# Side-chain swaps in an antibody against a MerR-type domain

A helical surface that mixes leucines and alanines with charged and amide side chains poses a chemical problem: a binder must cover the nonpolar patches while accommodating the polar groups beside them. Here that surface belonged to an HTH MerR-type domain-containing protein from Pseudomonadota, and the binder was an antibody Fv. All structures and binding effects below were computed, and none was measured.

Target sequence: MKTYAISEVAARLGLSAHALRYYERAGLLDPVTRVAGRRRYAETDLAWIRFIQRLRATGMPMRQIGGYAQLRRQGEASVDARLALLQEHLQRLAVRESELVAHRAALTEKIEVYRRMQRSAVSNSGKGERK

Starting Fv: VH: EVQLQESGPSLVKPSQTLSLTCSVTGDSKSVYLLSWIRKFPGNKLEYMGYIILDVFTRYHPSLKSRISITRDTSKNQYYLQLNSVTTEDTATYYCASNSLSVWGAGTTVTVSS VL: DIVLTQSPATLSVTPGDSVSLSCRASQSVYNLLHWYQQKSHESPRLLIKYGTTLVSGIPSRFSGSGSGTDFTLSINSVETEDFGMYFCQQSNNPSLTFGGGTKLEIK

Predicted complex (target, then binder):
Amino acid sequence: MKTYAISEVAARLGLSAHALRYYERAGLLDPVTRVAGRRRYAETDLAWIRFIQRLRATGMPMRQIGGYAQLRRQGEASVDARLALLQEHLQRLAVRESELVAHRAALTEKIEVYRRMQRSAVSNSGKGERK
Amino acid sequence: EVQLQESGPSLVKPSQTLSLTCSVTGDSKSVYLLSWIRKFPGNKLEYMGYIILDVFTRYHPSLKSRISITRDTSKNQYYLQLNSVTTEDTATYYCASNSLSVWGAGTTVTVSS
Amino acid sequence: DIVLTQSPATLSVTPGDSVSLSCRASQSVYNLLHWYQQKSHESPRLLIKYGTTLVSGIPSRFSGSGSGTDFTLSINSVETEDFGMYFCQQSNNPSLTFGGGTKLEIK
């Protein structure tokens, strides 16, 4: 099985080595395997860290990510609780998505108001104004 | 194995706060999600809300201004608080664990003057 | 909220009859629909999870079918201990909801 040093993981995932150590201390990762005192990450560790990054990037509070990680360690017994956390997060994302669409629409309308003002100013001047 | 038991007052006056306790015995570490459900006269069930560990709560929208669900891990207890009760809150209250696979015996609460 | 409509409201049968109870969801819940039994003076008991999966310890005369919006709980050859209330419950939306229930009673 291919394993990775902390610096390789940091480079691949766009994280600092400090952030990776923090993830372990905060309980987001299980204790990472050590060989000769150095951390070695498996591909499954990378996949899990990528998922944590996705949860963080989409705004899940760190406390809830920690809870999810705790539940994950319990295997099948916690599937319903883990599903509930992800469903709640997905619902929150859907709300944010709707808000962004509304904000984008409002911005589009404002831009069109200014474009109409520009067209009116050019028409009123009646001149091929340069620049 | 997990056992759940609700406790609290059987009679509460309108406008007061209903406070119930769900006590967990047995394999309490296996409880990751604790739900409160109530059954009204006429056999209608309402899912009131739930708590996941100590990190997330969700409440029924009609109750969210009045409800609080909390836990005390050291006592293996979960709490329901429902503020400003009316006679329409008269029901049998249950706690249930995880995917509603284990239920408490229920406690009947009457709201009247 | 996802509304679950159970029908009929009451079903009167003789022991030995086979029956089907309906649960219709206002929008797709996929297979995230569960069935409970509640006898008089007892707590609800989970019978079927995920539309079709019989819970360990539940008699094989109980079965579930359906997906999406239409679900059925079937009891083959009703026994006297089967009388009581039956509820469906969905877990597709985090705002979990129950159906209004079907009362199974002796004719």

Residues are numbered sequentially along each chain, not by an antibody scheme. HC and LC mark the binder's heavy and light chains, and unprefixed residues belong to the target. Each mutant was compared with the baseline, the best design up to that point.

## HC Asn98 to Gly and LC Ser91 to Val

Swapping HC Asn98 to Gly and LC Ser91 to Val was predicted to improve binding, and the mutant became the baseline. HC Gly98 grazed Asp80, where the asparagine had made no steady contact. LC Val91 turned a marginal contact with Gln87 into a backbone hydrogen bond. HC Ser99 gained a backbone bond to Asp80, while HC Asp54 lost its salt bridge to Arg63. The loops may have settled closer, although neither swap could be credited alone.

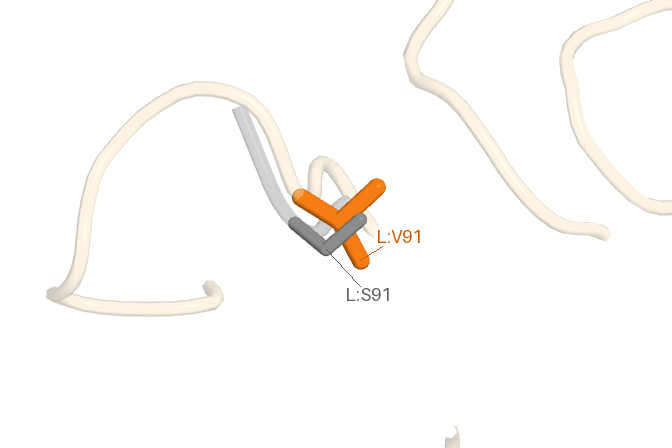
LC Ser91 to Val, with the old side chain gray and the new orange; target residues, blue in other close-ups, are too distant to be drawn. Only one of the repeated predictions is pictured each time, with dashes for its possible hydrogen bonds; a bond that most other predictions lack is treated as absent in the text.

## HC Asp54 to Thr, Val55 to Ile and Arg58 to Tyr

Predicted affinity decreased sharply with HC Asp54 to Thr, Val55 to Ile and Arg58 to Tyr. In the baseline, these positions had supplied a backbone bond to Arg63, packing against Arg63 and Gly67, and a salt bridge to Glu88, respectively. The mutant could not be placed reliably, leaving the cause unresolved.

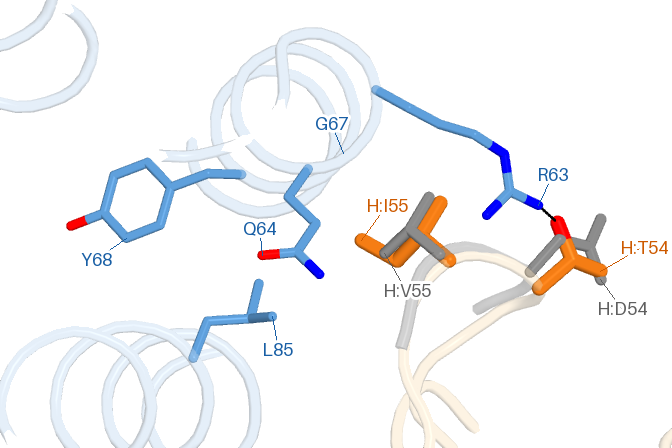
HC Val55 to Ile and Asp54 to Thr, with Arg63, Gln64, Gly67, Tyr68 and Leu85.

## LC Asn93 to Ser

With LC Asn93 to Ser, predicted binding was essentially unchanged. The asparagine had only brushed Gln91 and the serine made no lasting contact, suggesting a peripheral position.

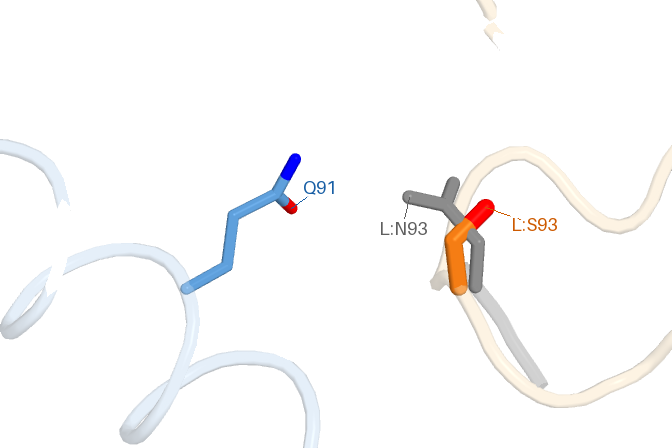
LC Asn93 to Ser, with Gln91.

## HC Phe56 to Glu

HC Phe56 to Glu was predicted to destabilize the complex severely. The ring had rested against Leu85 and Glu88, and the mutant yielded no trustworthy pose. A carboxylate would plausibly suit neither the nonpolar leucine nor the like-charged glutamate.

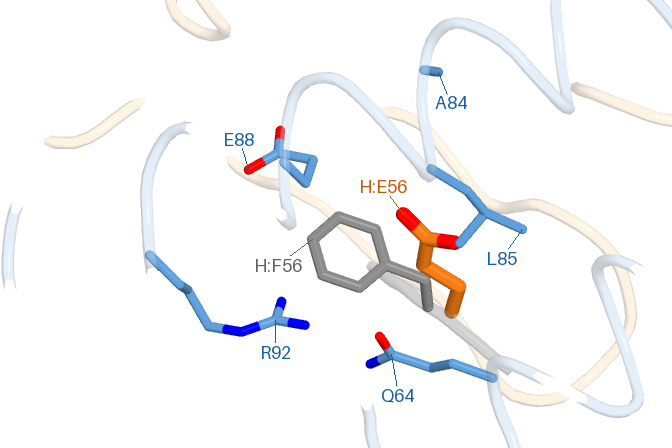
HC Phe56 to Glu, overlaid on the earlier design's pose, with Gln64, Ala84, Leu85, Glu88 and Arg92.

## HC Ser30 to Thr, Tyr32 to Phe and Phe56 to Leu

Together, HC Ser30 to Thr, Tyr32 to Phe and Phe56 to Leu were predicted to boost binding, and all were carried forward. HC position 30 made no steady contact in either form. HC Phe32 kept the tyrosine's packing against Leu71, Gln74, Ala77 and Ser78 but lost its hydrogen bond to Gln74, which thus appeared dispensable. HC Leu56 still covered Leu85 and Glu88. The contacts did not reveal which swap helped.

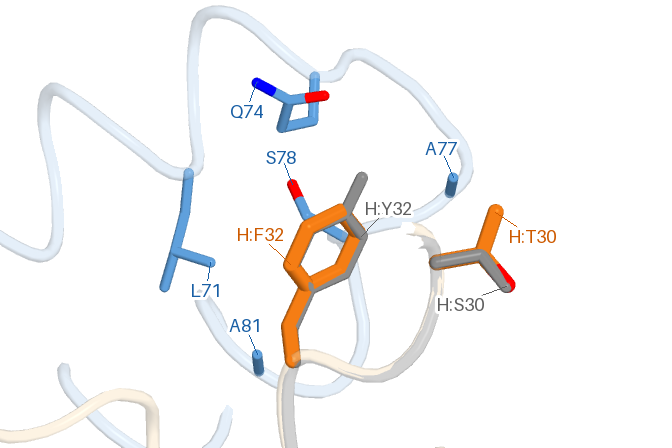
HC Tyr32 to Phe and Ser30 to Thr, with Leu71, Gln74, Ala77, Ser78 and Ala81.

## HC Asp54 to Asn

HC Asp54 to Asn left predicted affinity about level, so the aspartate stayed. Both residues formed a backbone hydrogen bond with Arg63, which apparently required no negative charge. Elsewhere, LC Tyr50 gained a hydrogen bond to Asp80.

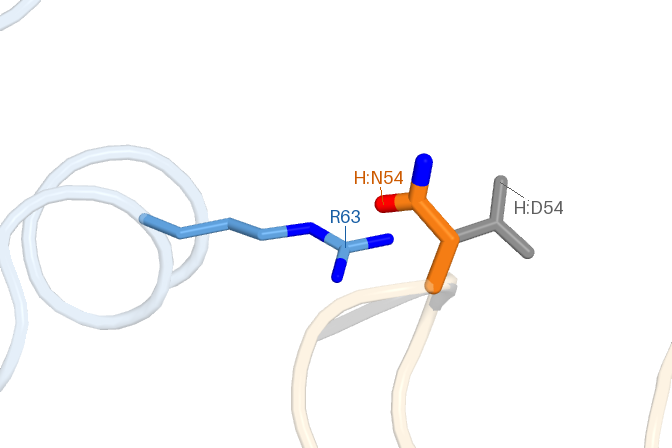
HC Asp54 to Asn, with Arg63.

## HC Ser99 to Asn

Predicted binding was likewise unchanged by HC Ser99 to Asn. The larger side chain preserved the backbone bond to Asp80 and added packing against it, without evident benefit.

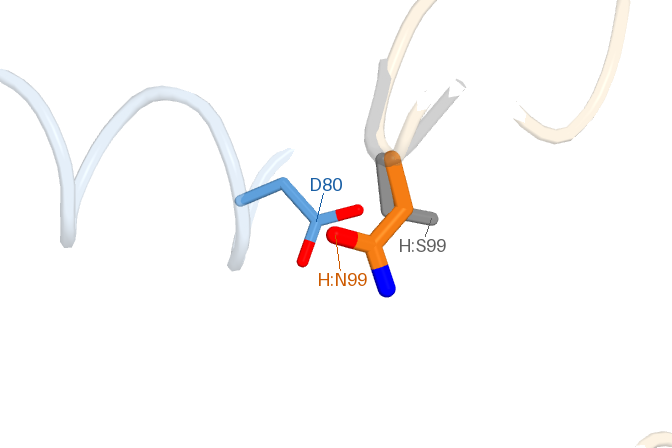
HC Ser99 to Asn, with Asp80.

## HC Val55 to Ile and Arg58 to Tyr

Pairing HC Val55 to Ile with Arg58 to Tyr had no appreciable effect on predicted binding, and neither was adopted. The isoleucine retained the backbone bond to Gln64, but its packing shifted from Arg63, Gln64 and Gly67 to Gly67 and Leu85, while HC Leu53 lost Gly67. The tyrosine gave up the Glu88 salt bridge and Gln91 hydrogen bond for glancing contacts. This tolerance implicated HC Thr54 in the earlier triple swap, although the baseline had since changed.

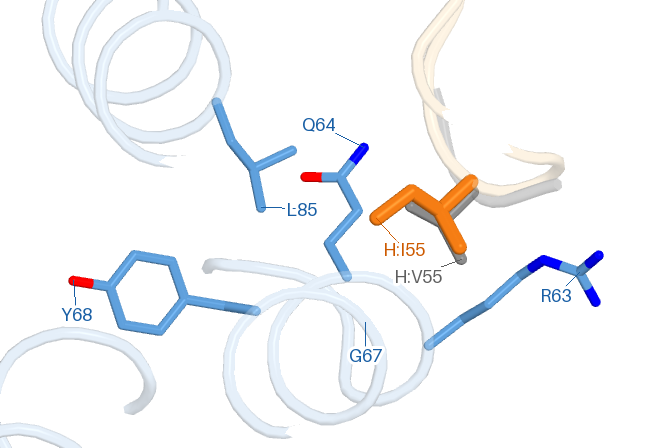
HC Val55 to Ile, with Arg63, Gln64, Gly67, Tyr68 and Leu85.

## LC Leu96 to Arg

LC Leu96 to Arg was predicted to stabilize the complex, giving a new baseline. The leucine had made no steady target contact, whereas the arginine just reached Asp80, Ala84 and Gln87. Positive charge near Asp80 may have helped, though no salt bridge appeared.

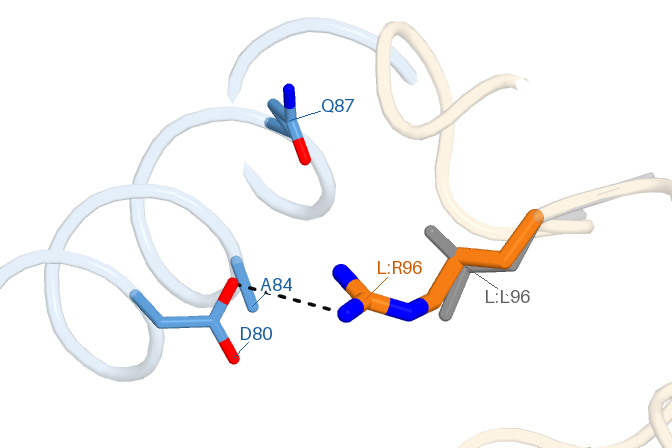
LC Leu96 to Arg, with Asp80, Ala84 and Gln87.

## HC Val55 to Gln and LC Pro94 to Lys

Combining HC Val55 to Gln with LC Pro94 to Lys was predicted to impair binding greatly. The glutamine only skimmed Arg63, Gln64 and Gly67, losing the valine's packing and backbone bond. The lysine abandoned the proline's contacts with Gln87 and Gln91. Hydrogen bonds from HC Arg58 to Gln91 and LC Asn92 to Gln87 also vanished, despite new packing at Glu88 and Leu83. Long, flexible polar side chains seemed poor substitutes for compact nonpolar ones, though either swap could have dominated.

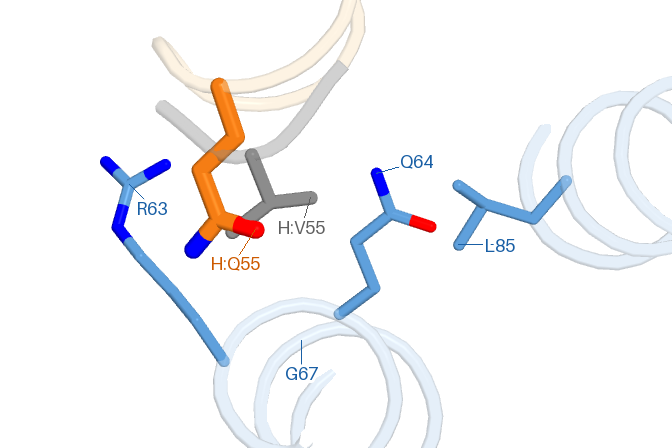
HC Val55 to Gln, with Arg63, Gln64, Gly67 and Leu85.

## HC Asp54 to Asn with LC Arg96 present

On this baseline, HC Asp54 to Asn again left predicted binding about the same. The aspartate now made only slight contact with Arg63, and the asparagine restored the backbone bond, apparently to little advantage.

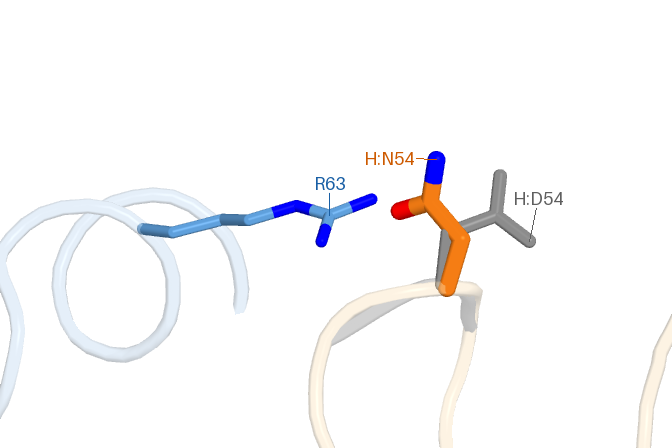
HC Asp54 to Asn, with Arg63.

## HC Phe32 to Tyr, HC Leu56 to Ile and LC Leu32 to Tyr

Predicted binding was reduced by HC Phe32 to Tyr, HC Leu56 to Ile and LC Leu32 to Tyr. HC Tyr32 regained the Gln74 hydrogen bond, HC Ile56 added Gln64 to its contacts, and LC Tyr32 packed against Leu83, which the leucine had only grazed. HC Tyr50 and Arg58 also gained contacts with Glu88, while HC Val55 lost Gly67. These mostly added contacts did not explain the decline.

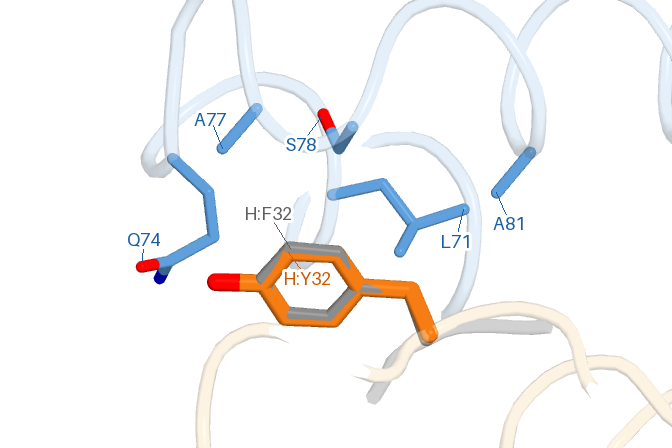
HC Phe32 to Tyr, with Leu71, Gln74, Ala77, Ser78 and Ala81.

## HC Phe32 to Tyr, HC Leu33 to Tyr and LC Pro94 to Tyr

HC Phe32 to Tyr, HC Leu33 to Tyr and LC Pro94 to Tyr were jointly predicted to diminish binding by a large margin. HC Tyr32 bonded to Gln74 but lost Ala77, and HC Tyr33 spread from Ala81 onto Asp80 and Ala84. LC Tyr94 kept Gln91 but not Gln87. HC Ile52 moved from Leu85 to Ala81, and the HC Arg58 bond to Gln91 and LC Asn92 bond to Gln87 disappeared. The added bulk may have displaced the binder.

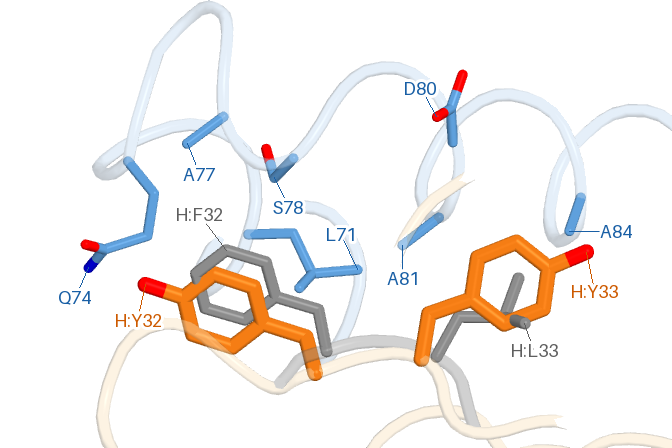
HC Phe32 to Tyr and Leu33 to Tyr, with Leu71, Gln74, Ala77, Ser78, Asp80, Ala81 and Ala84.

## HC Arg58 to Tyr

Predicted affinity increased with HC Arg58 to Tyr alone, and the swap was kept. The Glu88 salt bridge and Gln91 hydrogen bond gave way to light contacts, and HC Tyr50 lost its packing against Ala84, so the contacts offered no explanation. The earlier neutral result might have reflected the accompanying HC Ile55 or the absence of LC Arg96.

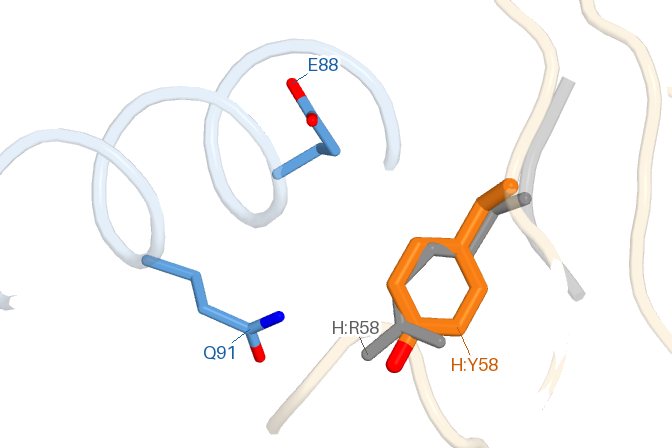
HC Arg58 to Tyr, with Glu88 and Gln91.

## The resulting design and the preferences of the site

The best design carried HC Thr30, Phe32, Leu56, Tyr58 and Gly98 with LC Val91 and Arg96. Its predicted binding was greatly improved over the start, although the interface was modelled with only moderate confidence.

Final Fv: VH: EVQLQESGPSLVKPSQTLSLTCSVTGDSKTVFLLSWIRKFPGNKLEYMGYIILDVLTYYHPSLKSRISITRDTSKNQYYLQLNSVTTEDTATYYCASGSLSVWGAGTTVTVSS VL: DIVLTQSPATLSVTPGDSVSLSCRASQSVYNLLHWYQQKSHESPRLLIKYGTTLVSGIPSRFSGSGSGTDFTLSINSVETEDFGMYFCQQVNNPSRTFGGGTKLEIK

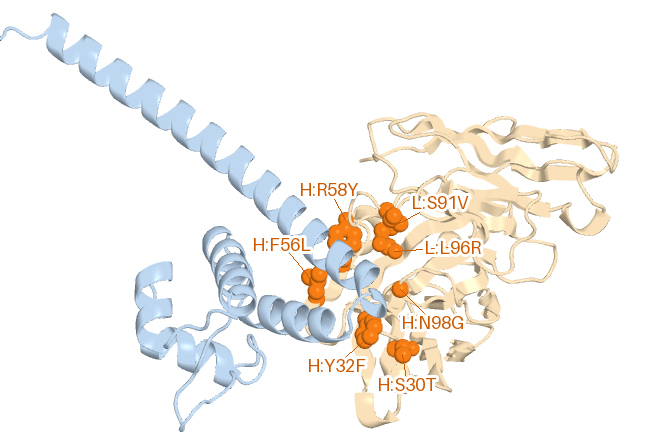
The final complex, with the target pale blue, the binder pale orange and side chains differing from the start as orange spheres.

The predictions favored nonpolar HC side chains along the helices: Phe32 over Leu71 and Ala77, Leu33 on Ala81, Ile52 on Ala84 and Leu85, Leu53 and Val55 around Gly67, and Leu56 against Leu85 and Glu88. Polar anchoring came from backbone bonds of LC Val91 and Asn92 to Gln87, LC Tyr50 at Asp80, and HC Asp54 at Arg63, where asparagine served about equally well. Arginine was preferred at LC position 96, near Asp80, and tyrosine at HC position 58, even at the cost of a salt bridge.

The clearest swap to avoid was glutamate at HC position 56. Threonine at HC 54, glutamine at HC 55, tyrosine at HC 32 or 33, and replacement of LC Pro94 were also disfavored, but only in combinations. Overall, the predictions favored close nonpolar fit and preserved backbone bonds to Gln87 over simply adding contacts.